Nanobody mutations against an HTH hxlR-type domain-containing protein

Target, an HTH hxlR-type domain-containing protein from Bacillota: MIEYKNKKYVCLLDLGFETIRGKWKSIIICHLYKGPKRFLELQRVTSGVSQKVLTEKLKELEEEEIVERIVYAEVPPRVEYKLSEKGRELGKAMKLIEEWSVKYYGNK

Starting nanobody binder, numbered sequentially along the chain: QVQLVETGGGLVQPGGSLRLSCTASGFTFSYFLPTWYRQAPGKQRELVAVIDGRDGTTNYTDSVRGRFTISRDNTKNMVYLQMNSLKPEDTAVYYCNVEDLDSWGQGTQVTVSS

Backbone model:
């Protein structure tokens, strides 16, 4: 048993999958693997997500140090989201799953 | 669709005060960096004040620091600019926006003259 943030997990793989639980987190990671994105840009490529849900998932990914929110205090100011080093390593796993999906489902 | 509406402008004497309001539809200010800009005739649009909608952190251009206050009301999805000690140099059309949005509202005219 592994304990993390007051929850118990069977193993580290169980914990790993919990960090991307749900529909949107893995999709967000895959898009950010292609490069930093601004919030509305990210919403556009994650079709169907509300701004409320996107914000919630980004905050959760930030708390896990998978995503970084970078505020550039330039004129005009801008905010980008990008993968941390930890998040980029997880992104490689997501890319492998995507490639598997393309191989078995992509020519339909 | 995204829309921004600025209100509260007007004609005021030097030393006077005005309070500008910004409302938005199609997005929520609390997730962004709401920013006030102004554009005087023949000049480029310039940043005046910014507030981080998530944590309330503010910053100002030097010419307005101490005179203007940006604030937000997340329950009403509104952003404000309190302008005190107004000077003729503050005369401009004032706009609100958020980062990377490629559309602008009509703005609100502020005129400071004796």
């Amino acid at each position: 048993m592994i304990e993390y943030k007051n929850k118990k997990y069977v193993c580290l793989l169980d914990l790993g999958f919990e960090t991307i639980r749900g529909k949107w987190k893995s999709i967000i990671i895959c898009h950010l693997y292609k490069g930093p994105k601004r919030f509305l840009e990210l919403q556009r490529v994650t079709s169907g997500v509300s701004q409320k849900v996107l914000t919630e998932k980004l905050k959760e990914l930030e708390e896990e140090e998978i995503v970084e929110r970078i505020v550039y205090a330039e004129v005009p100011p801008r905010v980008e989201y990008k993968l941390s080093e930890k998040g980029r390593e997880l992104g490689k796993a997501m890319k492998l799953i995507e490639e598997w999906s393309v191989k078995y489902y992509g020519n339909k | 669709q995204v829309q921004l509406v600025e209100t509260g402008g007007g004609l005021v004497q030097p030393g006077g005060s005005l309070r500008l309001s910004c409302t938005a539809s199609g997005f929520t200010f609390s997730y962004f960096l709401p920013t006030w800009y102004r554009q005087a005739p023949g000049k480029q649009r310039e940043l005046v004040a910014v507030i981080d909608g998530r944590d309330g952190t503010t910053n100002y251009t030097d010419s307005v620091r101490g005179r203007f206050t940006i604030s937000r009301d997340n329950t009403k999805n509104m952003v404000y600019l309190q302008m005190n000690s107004l000077k003729p140099e503050d005369t401009a059309v004032y706009y609100c926006n958020v980062e990377d949005l490629d559309s602008w509202g009509q703005g609100t005219q502020v005129t400071v003259s004796s």

All structures and binding effects here were computed, not measured, and may be mistaken.

1. The first mutant combined R54D in CDR2 with D100Y in CDR3. Binder R54 had lain against target K59 and R69 and formed a salt bridge with E62, while binder D100 had paired with target R38. The predicted effect was weaker binding, and the starting design remained the incumbent. No reliable pose emerged. Losing both salt bridges may have been responsible, but the mutations could not be judged separately.

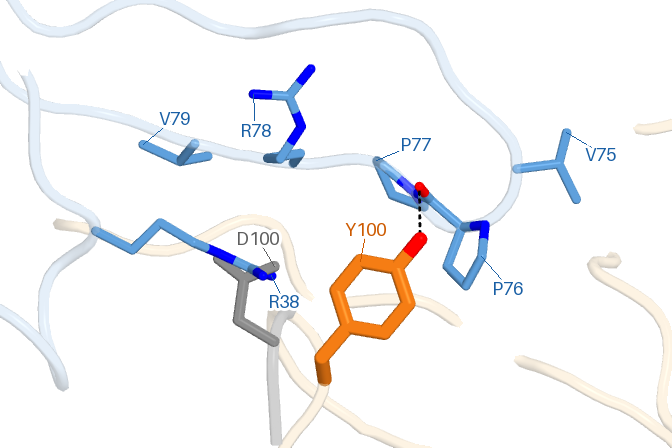
D100Y near target R38 and V75 to V79, with the old side chain gray, the new one orange and target residues blue. Here and below, any dashes link polar atoms that lie close in one sampled model; only those that persist from model to model count as bonds in the text.

2. E99I replaced a CDR3 glutamate that had rested on target R78 and V79. The binder bearing it was predicted to outperform the incumbent and took its place. I99 packed against target P77, and binder Y31 shifted from target Q51 and K52 toward K59 and R69, making a backbone hydrogen bond with the latter. A nonpolar side chain probably suited the proline-rich loop better than a carboxylate.

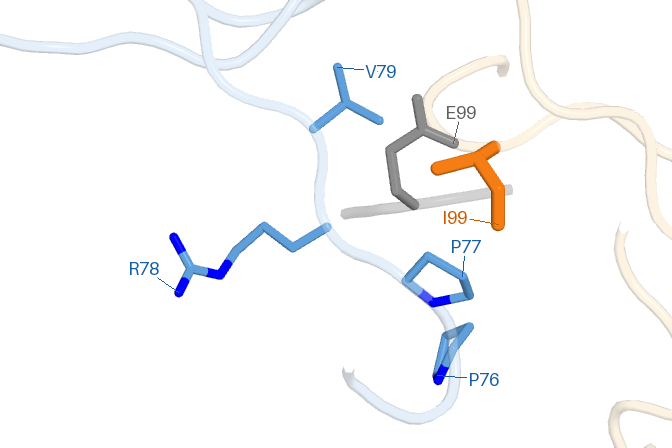
E99I beside target P76, P77, R78 and V79.

3. Y31H altered the CDR1 tyrosine that now touched target T55, K59, R69 and Y81. The computed verdict was reduced binding, and Y31 stayed. The mutant could not be placed with confidence. Histidine's smaller, more polar ring may have covered this broad patch less well.

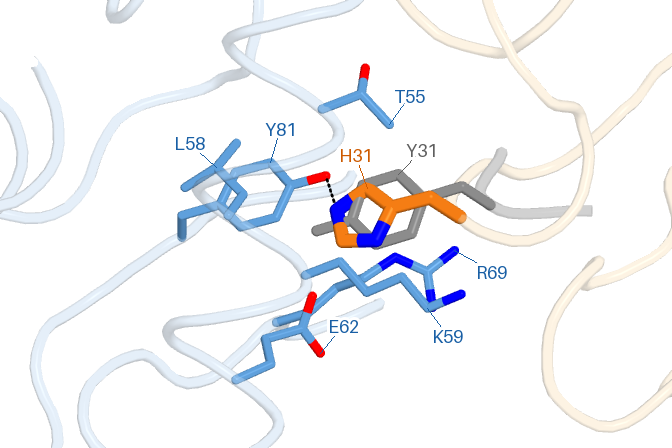
Y31H among target T55, K59, R69 and Y81.

4. Y31L replaced the same tyrosine, with the same contacts. When it was introduced, the modelled complex was much weaker, and it was discarded. The pose was again uncertain. Leucine offered neither a flat ring nor a hydroxyl, suggesting that hydrophobicity alone was insufficient here.

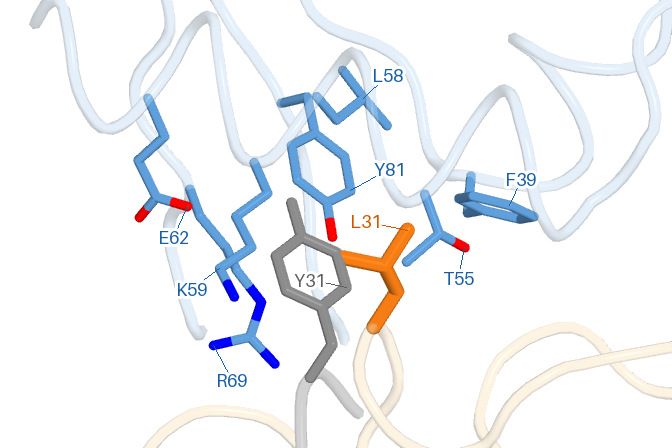
Y31L among target F39, T55, K59, R69 and Y81.

5. F32G and L33Y changed adjacent CDR1 residues. Binder F32 had contacted target F39, and binder L33 had sat on target V71, P77 and V79. The expected effect was much weaker binding, so neither was kept. No dependable pose was found. Glycine may have left F39 uncovered, or tyrosine may have crowded the neighbouring nonpolar patch.

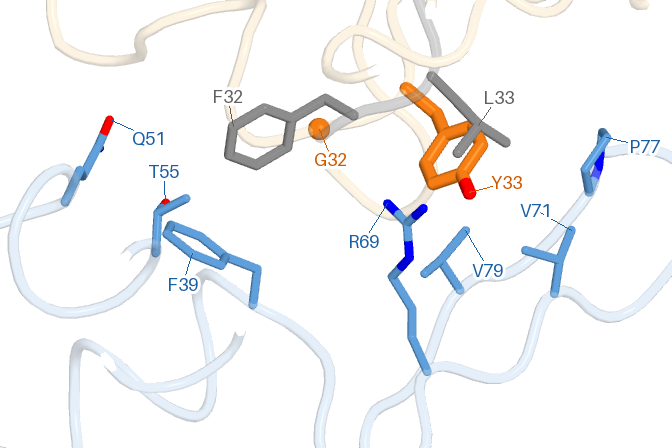
L33Y and F32G near target F39, V71, P77 and V79.

6. F32N in CDR1 was paired with V50R in CDR2, replacing side chains that had touched target F39 and P77, respectively. In the prediction, this mutant fell far short of the incumbent and was dropped. Its placement was unresolved. Both mutations put polar groups at nonpolar contacts, and either could have been costly.

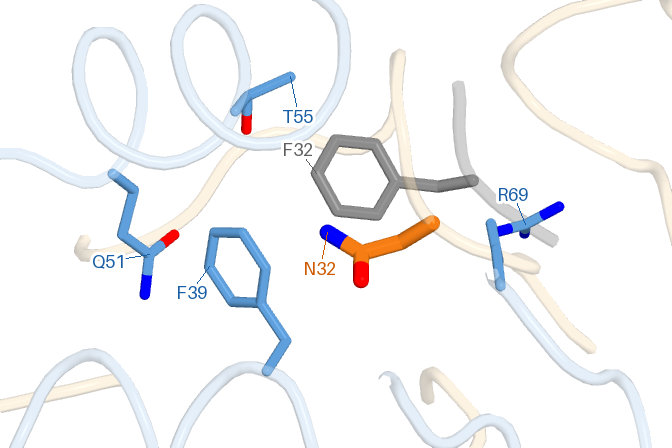
F32N near target F39, Q51, T55 and R69.

7. F27A and T28I were made in CDR1, where F27 had only grazed target Q51 and T28 had no lasting target contact. The predicted verdict was improved binding, and this mutant became the incumbent. A27 made no consistent contact, I28 brushed Q51, and binder D100 lost its packing against target R38. These contacts did not explain the gain, which could not be assigned to either mutation.

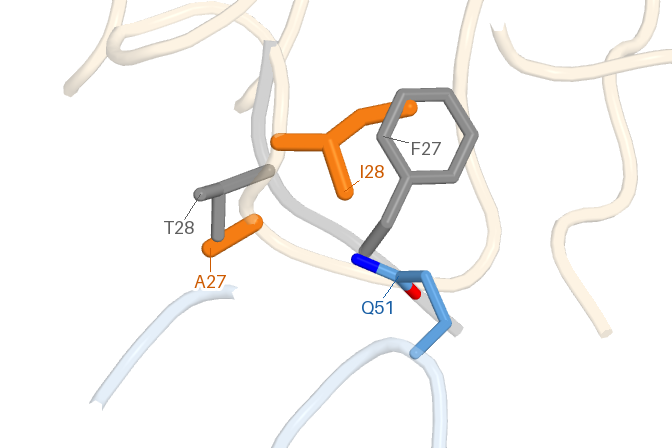
T28I and F27A near target Q51.

8. D52Q replaced the CDR2 aspartate that had formed a salt bridge with target R69. With it, the computed complex was weaker, and D52 was retained. Q52 instead hydrogen-bonded to the backbone of target E74 and touched P77, while binder R54 lost its packing on R69. The neutral amide's new contacts apparently did not compensate for the lost charge pair.

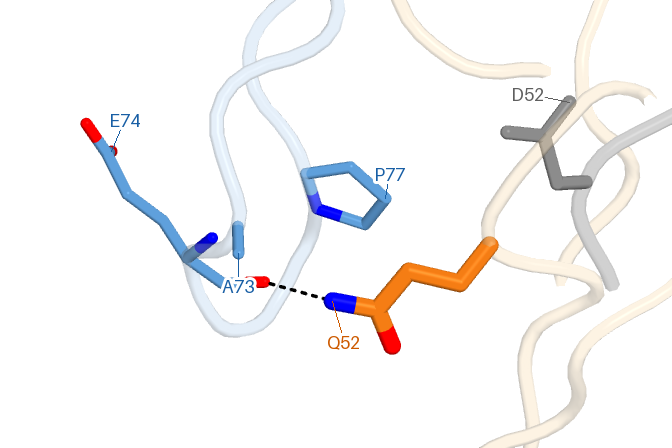
D52Q near target A73, E74 and P77, with the old binder laid onto the new pose.

9. F32N was next combined with V50F, again at the binder positions facing target F39 and P77. Predicted binding became neither clearly stronger nor weaker, and the incumbent stood. N32 hydrogen-bonded to target T55, F50 kept the P77 contact, and the backbone of binder V2 bonded to target Q51. Asparagine was thus tolerable in this setting, which pointed to V50R as the likelier problem in mutant 6, although the incumbent had since changed.

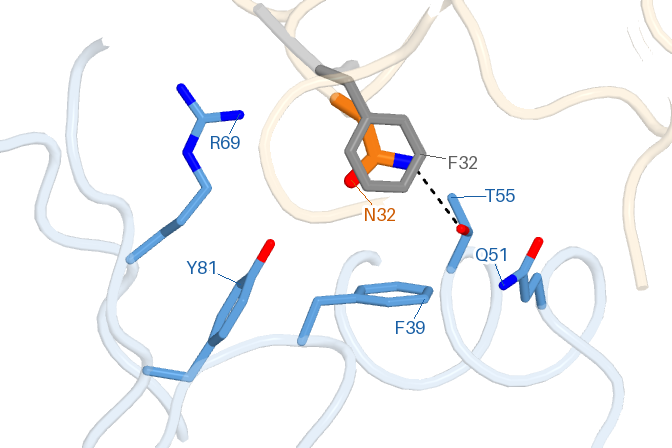
F32N beside target F39, Q51, T55 and Y81.

10. L33G in CDR1 accompanied D52E in CDR2. Binder L33 had covered target P77 and V79, and binder D52 had paired with target R69. The mutant was predicted to underperform the incumbent by a wide margin and was set aside. It gave no trustworthy pose. Glycine removed a nonpolar side chain, and the longer glutamate may have misplaced the charge, but their effects were not separated.

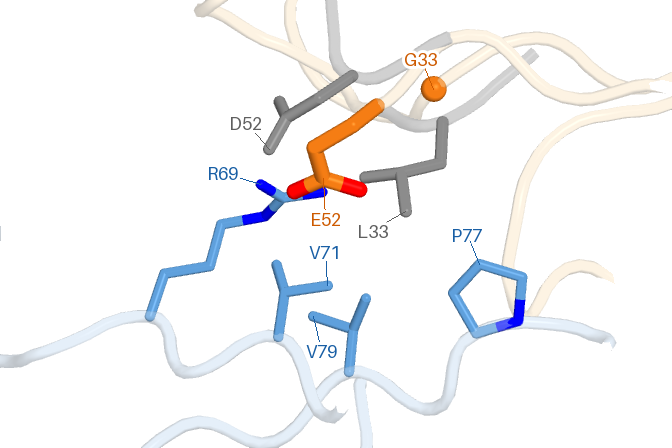
L33G and D52E near target R69, V71, P77 and V79.

11. R54D was tested alone. This CDR2 arginine had formed a salt bridge with target E62 while lying against R69, despite their like charges. The modelled verdict was reduced binding, so R54 stayed. D54 held no stable target contact. Aspartate was probably too short to reach R69 and could not pair with E62, consistent with R54D having contributed to the decline in mutant 1.

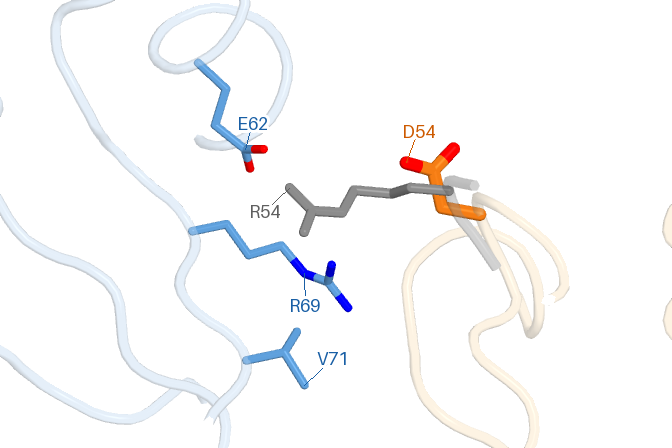
R54D near target E62, R69 and V71.

12. F32L and L33M were introduced in CDR1, where F32 had touched target F39 and L33 had touched target P77 and V79. The predicted complex was tighter, and this mutant became the incumbent. L32 reached both F39 and T55, and M33 lay on V71 and P77. Binder Q1 and the V2 backbone gained hydrogen bonds to target Q51, and binder I28 met target T55, although framework L47 and CDR2 V50 lost some packing. The aliphatic pair may have let the binder settle closer to the helix carrying Q51 and T55; neither mutation could be credited alone.

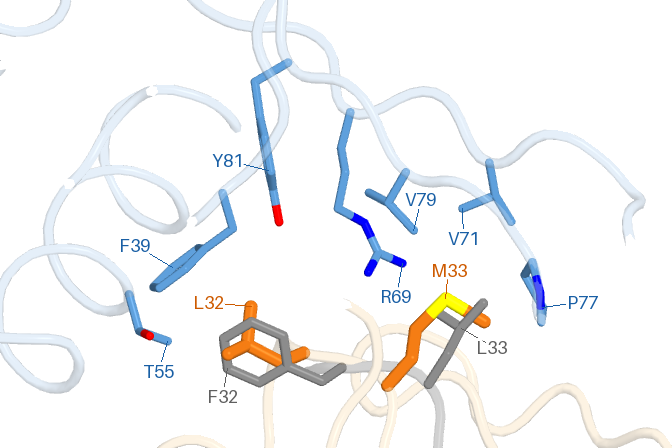
L33M and F32L among target F39, T55, V71, P77 and V79.

13. Y31D replaced the CDR1 tyrosine, which by then packed against target T55, L58, K59, E62, R69 and Y81 and hydrogen-bonded to E62 and, through a backbone bond, R69. The computed effect was much weaker binding, and Y31 was kept. D31 touched T55 and formed a salt bridge with K59, but the other contacts vanished, as did the bonds from binder Q1 and V2 to target Q51. As with histidine and leucine, a smaller side chain seemed unable to span the site.

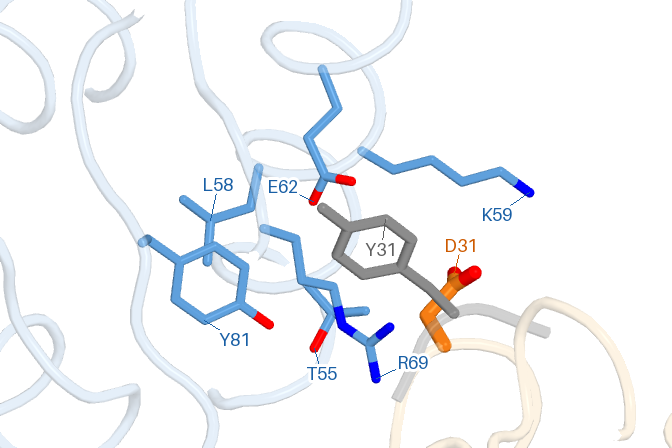
Y31D among target T55, L58, K59, E62, R69 and Y81.

14. I28V shortened a CDR1 side chain that had rested on target T55. The mutant was predicted to perform about like the incumbent and was not adopted. V28 only skimmed target Q51 and T55, suggesting that this contact contributed little.

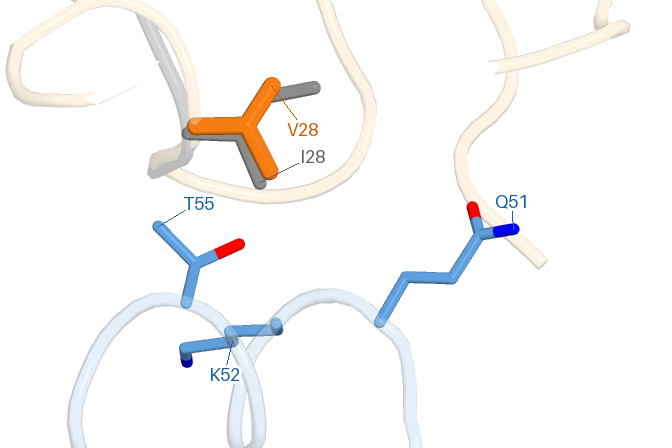
I28V near target Q51, K52 and T55.

15. L101Y replaced a CDR3 leucine that had contacted target F39 and Q51. The predicted verdict was sharply reduced binding, and L101 remained. Y101 kept both contacts and added a hydrogen bond to Q51, but binder Q1 and V2 lost theirs to that residue. The larger ring may have displaced the binder's N terminus, though the contacts only partly explained so large a decline.

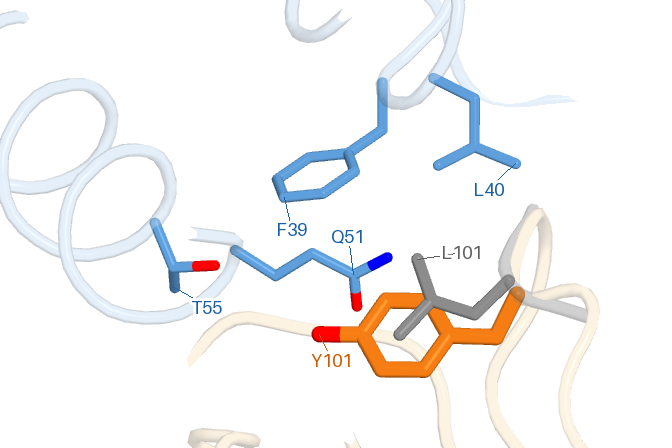
L101Y beside target F39, L40, Q51 and T55.

16. V50W and R54E were combined in CDR2. Binder V50 had made only glancing contact with target P77, while binder R54 had paired with target E62 and lain against R69. With both introduced, the modelled complex was weaker, and neither was carried forward. W50 packed on target V75 and P77, and E54 formed a salt bridge with R69 but sat near the like-charged E62. Binder Y31 lost its packing on E62, and the N-terminal bonds to target Q51 disappeared. The charge reversal was a plausible cause, given R54D, but V50W could not be excluded.

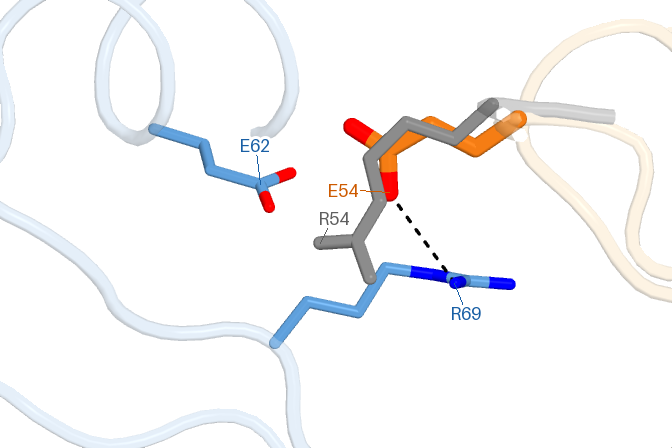
R54E near target E62 and R69.

17. G26M added a side chain at a CDR1 position that had scarcely touched target K52. The predicted effect was stronger binding, and the mutant became the incumbent. M26 lay against target Q51 and K52. Its flexible, nonpolar chain probably covered their aliphatic portions, extending the interface while preserving existing contacts.

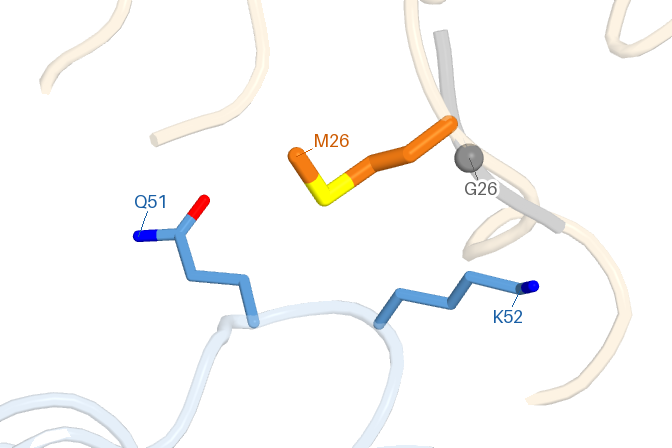
G26M beside target Q51 and K52.

The best design overall carried G26M, F27A, T28I, F32L, L33M and E99I. It was predicted to bind far better than the starting nanobody, with a confidently modelled interface.

Final sequence: QVQLVETGGGLVQPGGSLRLSCTASMAIFSYLMPTWYRQAPGKQRELVAVIDGRDGTTNYTDSVRGRFTISRDNTKNMVYLQMNSLKPEDTAVYYCNVIDLDSWGQGTQVTVSS

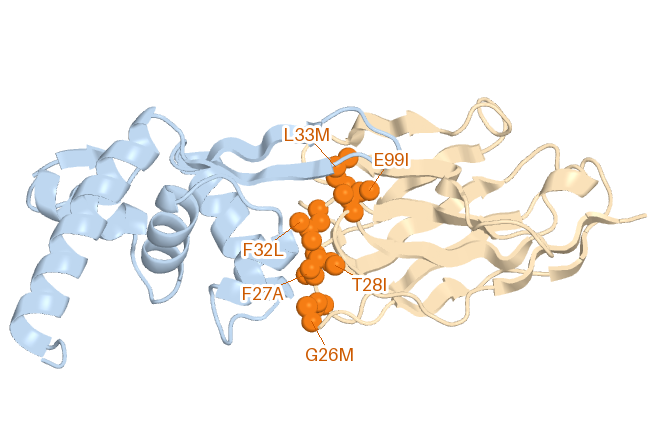
The final complex, with the target pale blue, the binder pale orange and side chains differing from the start as orange spheres.

Overall, the predictions favored tyrosine at binder position 31, spanning target T55, L58, K59, E62, R69 and Y81. Beside it, they favored aspartate at 52 to pair with target R69 and arginine at 54 to pair with target E62. Binder D100 kept a salt bridge with target R38, although its value was never tested alone.

Around these anchors, the predictions favored medium-sized nonpolar side chains: binder M33 and I99 on the target's V71 and P77 patch, L32 and L101 around target F39, and M26 against target Q51 and K52. Position 28 accepted isoleucine or valine.

The predictions argued against smaller residues at binder position 31, acids at 54, a neutral amide at 52 and tyrosine at 101. Glycine at 32 or 33, tyrosine at 33 and arginine at 50 were also suspect, but appeared only in double mutants. A new hydrogen bond or salt bridge generally did not improve predicted binding when established contacts were lost in exchange.